# Design review: a nanobody against phosphoribosylpyrophosphate synthetase

A tyrosine on a β-strand, with acidic loops nearby, marks this site on phosphoribosylpyrophosphate synthetase from an Acidimicrobiia bacterium. Its ring offers a flat surface to a binder, and its hydroxyl can give or accept a hydrogen bond.

Target sequence: MTDGSEMETLSAAVARLQAVGYTGNWYAGDDGDLVCEACGAHFEVTTMHVDETVRFEGMSDPADESILYALSTDDGHKGLYSTTFGAEMPAGDVAVIRAIRVNQQ

Starting nanobody (VHH): QVQLVESGGGLVQAGGSLRLSCAASGFTVSSYRMYWYRQAPGKEREWVAAISVYGSKTEYADSVKGRFTISRDNAKNTVYLQMNSLKPEDTAVYYCYVQIFLHYWGQGTQVTVSA

Structure prediction before any mutation:
Amino acid sequence: MTDGSEMETLSAAVARLQAVGYTGNWYAGDDGDLVCEACGAHFEVTTMHVDETVRFEGMSDPADESILYALSTDDGHKGLYSTTFGAEMPAGDVAVIRAIRVNQQ
Amino acid sequence: QVQLVESGGGLVQAGGSLRLSCAASGFTVSSYRMYWYRQAPGKEREWVAAISVYGSKTEYADSVKGRFTISRDNAKNTVYLQMNSLKPEDTAVYYCYVQIFLHYWGQGTQVTVSA
């Protein structure tokens, strides 16, 4: 396996991670936290574990690069956050990505 | 199946207004954070506006703040972008976007602003 981004699609990575318990669909909130789509719960990124990072390139447009994070909390919540990159991004997504990258150092 | 269909684009003179619509199917727009993006020829796609899951907060790129308004009509399952005081630099294909594990984009609607 060369890496998850060359042979693994986003949909395959999502299915694989859901099968091992990462079933939350999380999005960046207005304050730079992650928000659970199903219940509205807010998670502070600085308290989370980044269990896996998978990067993807678009098939037809190099600017379609995206990233998927599998994250968990100490109390057992597991979920997925993904985003795309571009010339500008919402402030919440910028804050979350920055916090994740600090966490990974 | 998640689908997003944009409409309302066209040719408009500088200083004019347009309202874009994004008709959604396969999901409920009030349950997800919804976005507008745009892409001019030869440029990177850029974020324009977002509306929160519970509908109370909107966010805008600096280049459109004060001129564009994102809103939604939950009864019609539709997201709108009201564009006022249009400038030639607003010329682009405008895309509706949502992330539900996967990234879903509409096919886009062309907006052309003439001097």

Numbering runs sequentially along each chain and follows no antibody scheme. All structures and binding effects here are model predictions, and experiments might show something different.

At the start, that tyrosine, target Tyr27, meets the binder's CDR1 and CDR2 loops. CDR3 lies across a helix and strands that include target Leu10, Val14, Leu80 and Ser82, while the binder's framework reaches the loop around target Pro90. Each round makes one replacement in the incumbent, the best design so far.

## 1. Ile100Val

Binder Ile100, in CDR3, only grazes target Asn25. With valine there, the design is expected to be a weaker binder, so isoleucine stays. The variant cannot be placed reliably on the target. So slight a contact hardly explains the loss, and isoleucine may instead support the loop's shape.

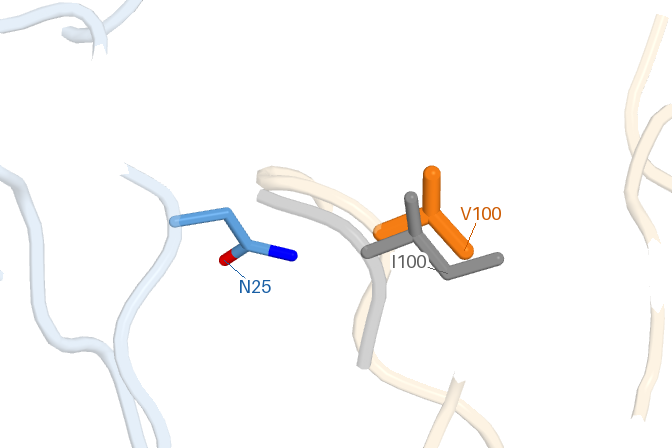
Ile100Val beside target Asn25, with the old side chain in gray, the new one in orange and the target in blue. Dashes in these pictures mark polar contacts in a single prediction; the text follows the consensus of the predictions, so the two can differ.

## 2. Ser52Glu

In CDR2, binder Ser52 makes marginal contact with target Asp30. Glutamate is expected to give a stronger binder, and this design becomes the incumbent. Glu52 hydrogen-bonds to target Tyr27, and binder Lys57 gains a salt bridge to Asp30 as binder Arg33 loses its own. Among several shifts, the new bonds may outweigh the cost of putting a negative charge near Asp30.

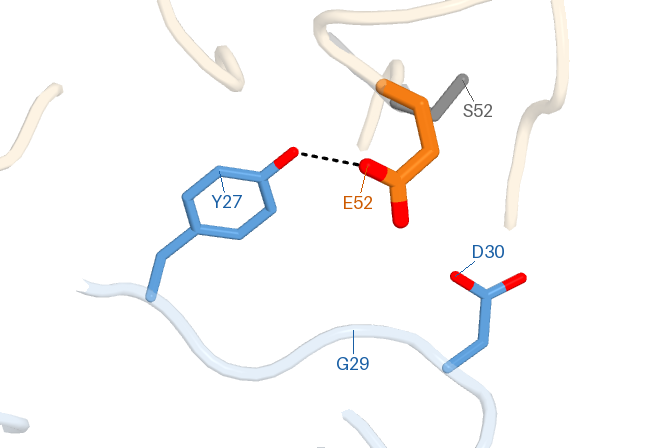
Ser52Glu with target Tyr27, Gly29 and Asp30.

## 3. His103Ser

Binder His103, in CDR3, rests against target Leu10, Ser82, Thr83 and Thr84 and hydrogen-bonds to Ser82. A weaker binder is expected from serine, and the incumbent stands. Ser103 retains only a glancing contact with Thr84, probably because it is too short to reach the surface the ring covers.

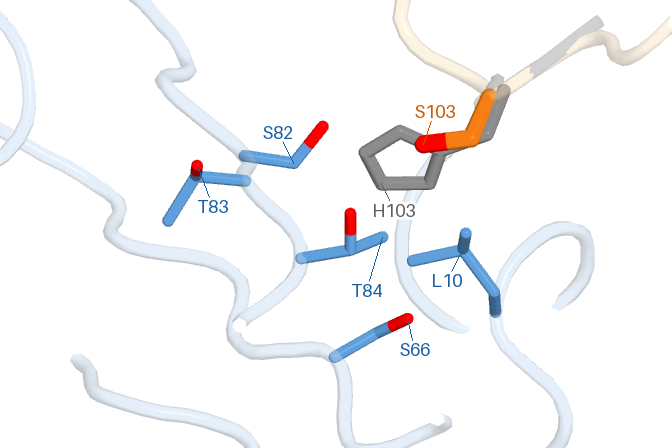
His103Ser with target Leu10, Ser66, Ser82, Thr83 and Thr84.

## 4. Arg33Tyr

Binder Arg33, in CDR1, lies against target Tyr27 and hydrogen-bonds to the backbone of target Ala28. The tyrosine variant is expected to be a far weaker binder and is dropped. No dependable binding arrangement emerges. A rigid, neutral ring plausibly suits these acidic surroundings less well than a flexible, positive chain.

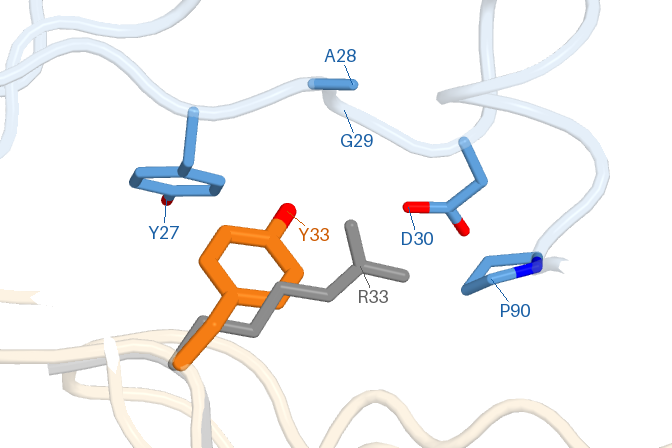
Arg33Tyr laid onto the incumbent's pose, near target Tyr27, Ala28, Asp30 and Pro90.

## 5. Tyr35Ile

The ring of binder Tyr35, also in CDR1, sits against target Pro90. Isoleucine is expected to make a much weaker binder, so tyrosine remains. The modelled complex is too uncertain to interpret. Aromatic faces pair well with proline, and a branched aliphatic chain may fail to reproduce that fit.

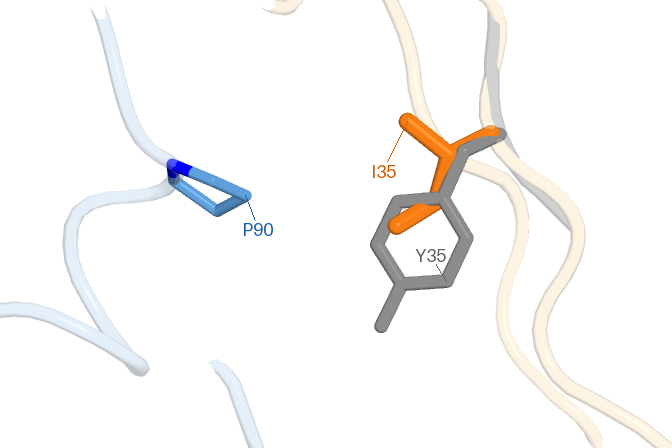
Tyr35Ile overlaid on the incumbent's pose, beside target Pro90.

## 6. Glu52His

Binder Glu52 hydrogen-bonds to target Tyr27 while sitting near the like charge of target Asp30. The histidine design is expected to be a weaker binder, and Glu52 is kept. His52 bonds to Asp30 instead of Tyr27. This suggests that, in this incumbent, reaching the tyrosine matters more than relieving the repulsion.

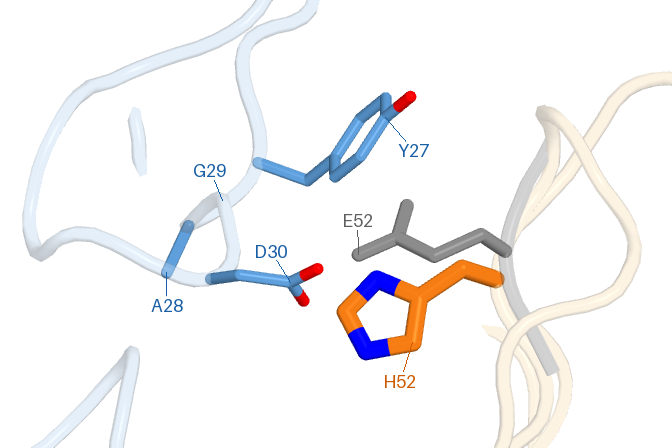
Glu52His with target Tyr27, Ala28, Gly29 and Asp30.

## 7. Phe101Ile

Binder Phe101, in CDR3, nestles among target Val14, Thr23, Gly24, Asn25 and Leu80, and its backbone hydrogen-bonds to Asn25. The expectation for isoleucine is a far weaker binder, and it is not carried forward. Its placement is uncertain, but a smaller, branched side chain probably cannot fill the space the flat ring occupies.

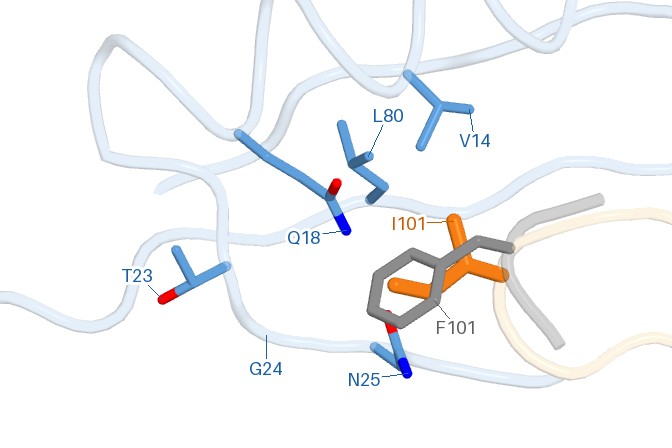
Phe101Ile among target Val14, Gln18, Thr23, Gly24, Asn25 and Leu80.

## 8. Ile100Pro

Proline replaces binder Ile100, which just brushes target Asn25. This variant is expected to be a much weaker binder, leaving the incumbent in place. As with valine, no trustworthy complex results. Proline restricts the backbone and removes its amide hydrogen, which could distort CDR3 next to binder Phe101.

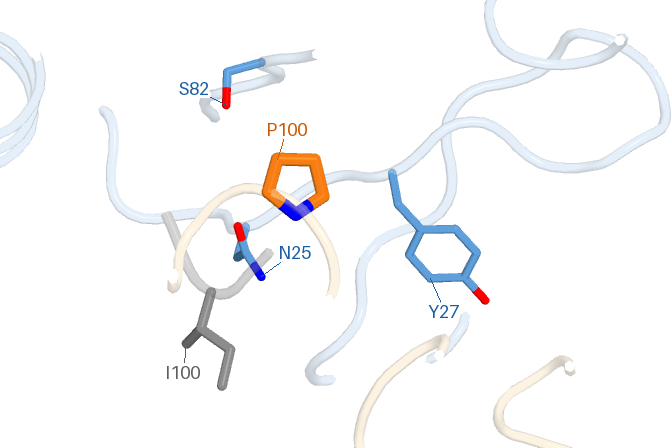
Ile100Pro superimposed on the incumbent's pose, with target Asn25, Tyr27 and Ser82.

## 9. Tyr32Arg

Binder Tyr32, in CDR1, leans on target Glu37, having lost its hydrogen bond to it in round 2. With arginine, the design is expected to be a stronger binder and takes over as the incumbent. Arg32 keeps the contact and adds a salt bridge to Glu37, so charge pairing is the likely benefit.

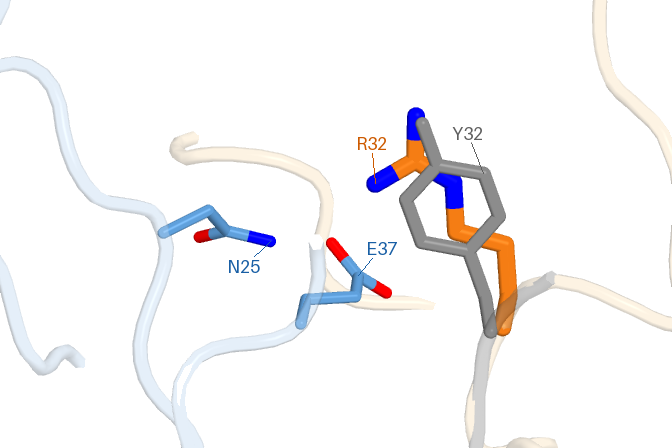
Tyr32Arg with target Asn25 and Glu37.

## 10. Tyr54Phe

Binder Tyr54, in CDR2, hydrogen-bonds to the backbone of target Glu37. Removing its hydroxyl is expected to leave binding about the same, and tyrosine stays. Phe54 settles against target Gly40 instead, suggesting that the bond is worth little or that the new contact offsets its loss.

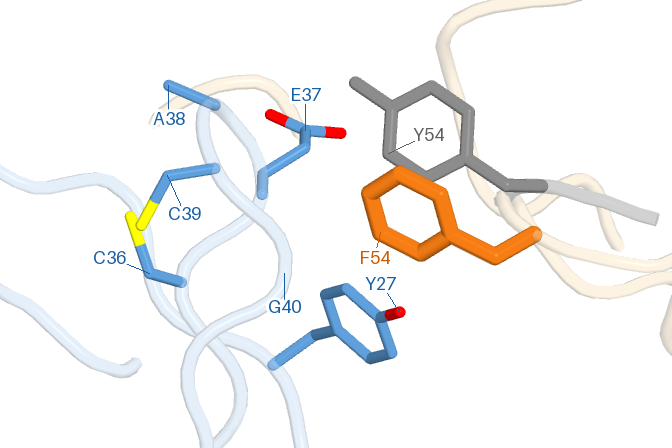
Tyr54Phe with target Tyr27 and the stretch from Cys36 to Gly40.

## 11. Gln99Trp

In CDR3, binder Gln99 hydrogen-bonds to target Asn25 and the backbone of target Ser82. A stronger binder is expected with tryptophan, which joins the incumbent. Trp99 presses against target Asn25, Leu80, Tyr81 and Ser82. It also hydrogen-bonds to the backbone of target Trp26 and, through its own backbone, to Asn25. The indole probably helps by covering more of the strands while still offering a hydrogen-bond donor.

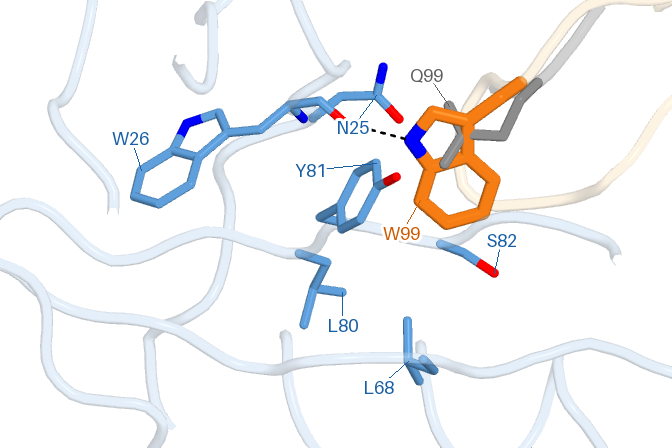
Gln99Trp with target Asn25, Trp26, Leu68, Leu80, Tyr81 and Ser82.

## 12. Ile100Leu

Now next to Trp99, binder Ile100 still only skims target Asn25. Leucine is expected to yield a weaker binder and is set aside. Its own contact is equally faint, but binder Trp99 and Phe101 lose their backbone hydrogen bonds to Asn25, while some polar contacts form elsewhere. Taken with valine and proline, this suggests that both isoleucine's size and its branching help position the loop.

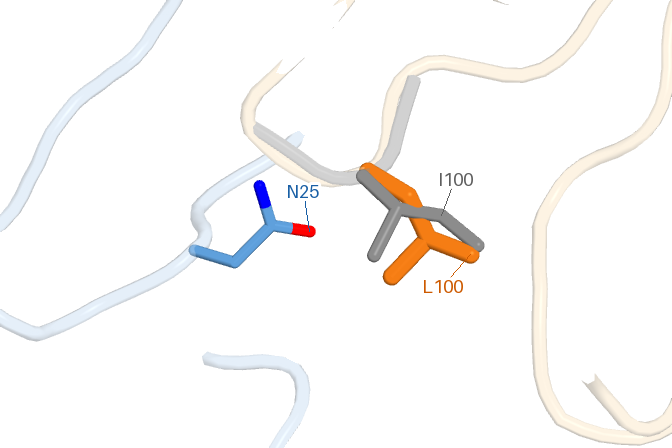
Ile100Leu beside target Asn25.

## 13. Val53Ile

Binder Val53, in CDR2, touches target Tyr27 and Glu37. The isoleucine variant is expected to be a comparable binder, so the incumbent is unchanged. Ile53 meets the same residues, and its extra carbon apparently finds no useful new surface.

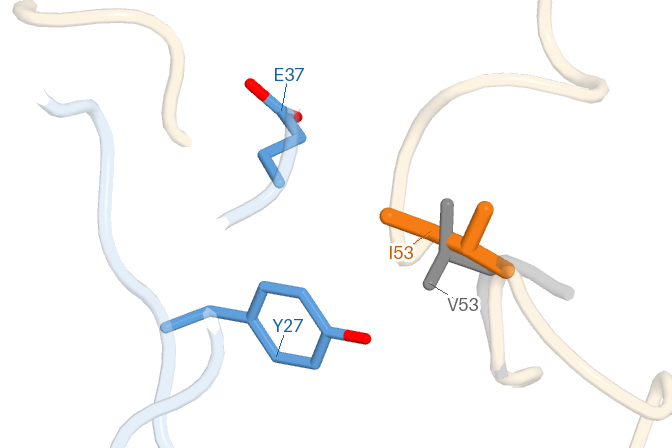
Val53Ile with target Tyr27 and Glu37.

## 14. Tyr54Lys

In this incumbent, binder Tyr54 has only a light contact with target Glu37. Little change in binding is expected from lysine, and it is not adopted. Lys54 makes no lasting contact with the target. A positive charge near an acidic loop seems to add little unless it actually pairs.

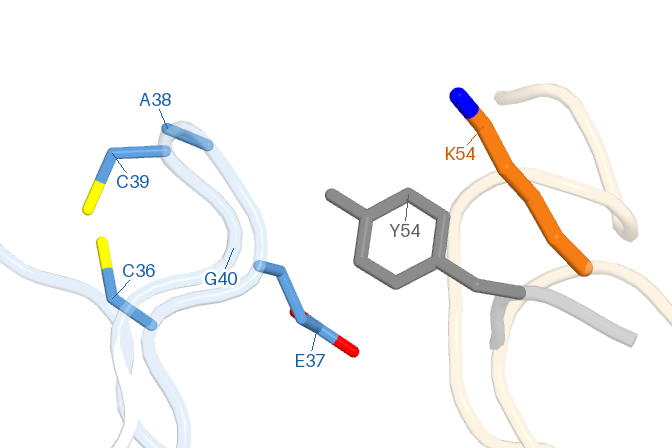
Tyr54Lys beside the target stretch from Cys36 to Gly40.

## 15. Val53Leu

Leucine replaces binder Val53, which still lies against target Tyr27 and Glu37. The result is expected to be a stronger binder and becomes the incumbent. Leu53 keeps Tyr27 and trades Glu37 for target Val35. Binder Arg32 also comes to rest on Tyr27 and hydrogen-bonds to it and to target Asn25. Branching farther from the backbone may let leucine reach nonpolar surface that valine and isoleucine miss.

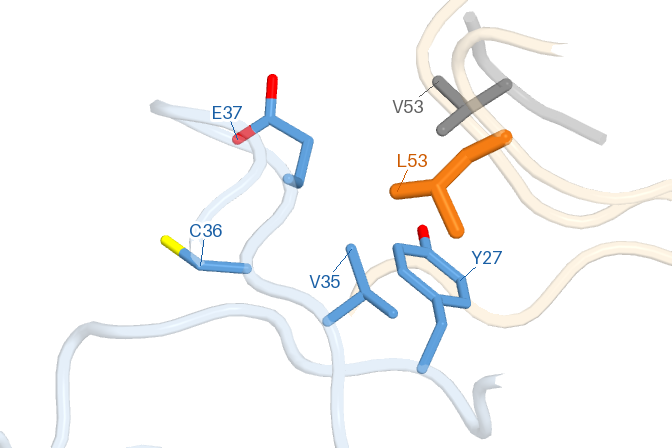
Val53Leu with target Tyr27, Val35, Cys36 and Glu37.

## 16. Glu52Ser

Binder Glu52 now has no persistent contact with the target. Restoring the original serine is expected to give a similar binder, and glutamate stays. Ser52 finds no steady partner either. The advantage in round 2 probably depended on the bond to target Tyr27, which this incumbent no longer makes.

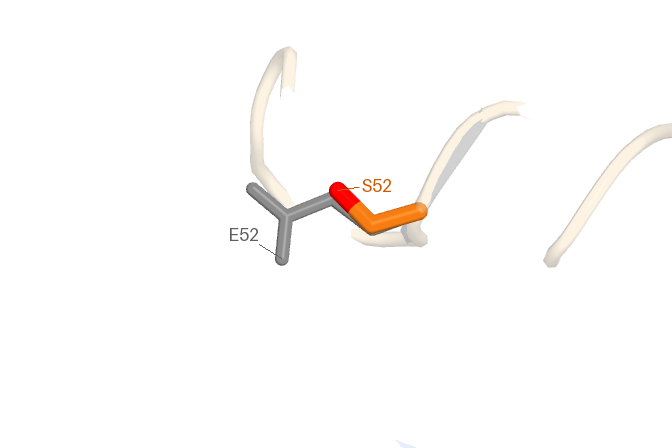
Glu52Ser, with no target residue close enough to be drawn.

## The resulting design

The best design is the incumbent from round 15, carrying Tyr32Arg, Ser52Glu, Val53Leu and Gln99Trp. It is expected to be a far stronger binder than the starting nanobody, and its interface is modelled with confidence.

Final sequence: QVQLVESGGGLVQAGGSLRLSCAASGFTVSSRRMYWYRQAPGKEREWVAAIELYGSKTEYADSVKGRFTISRDNAKNTVYLQMNSLKPEDTAVYYCYVWIFLHYWGQGTQVTVSA

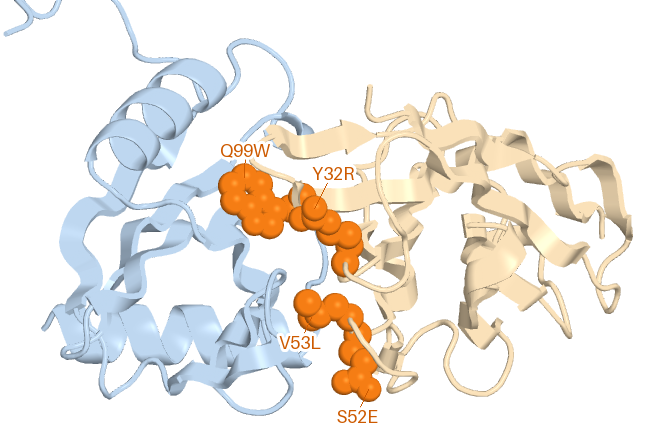
The whole final complex, with the target in pale blue, the binder in pale orange and the side chains that differ from the start as orange spheres.

## What this target wants from a binder

Around target Tyr27, the predictions favor long side chains that lie against the ring and also reach a neighbor. In the final design, binder Arg32 forms a salt bridge with target Glu37, binder Arg33 forms one with target Asp93, and binder Leu53 touches target Val35.

In CDR3, they favor rings: binder Trp99 on the strands around target Leu80 and Tyr81, binder Phe101 by target Val14 and Leu80, and binder His103 by target Leu10 and Ser82. Binder Ile100 is preferred to every alternative tried, although it scarcely meets the target. At target Pro90, they favor the aromatic binder Tyr35. Binder Trp47 and Glu59 also cover that loop, but no round tests them.

Binder position 54 tolerates phenylalanine or lysine, and position 52 accepts serine or glutamate in the final setting, although histidine fares worse in an earlier one. The predictions argue against swapping the rings at binder positions 35, 101 and 103 for smaller side chains, putting tyrosine at 33, or disturbing Ile100, above all with proline.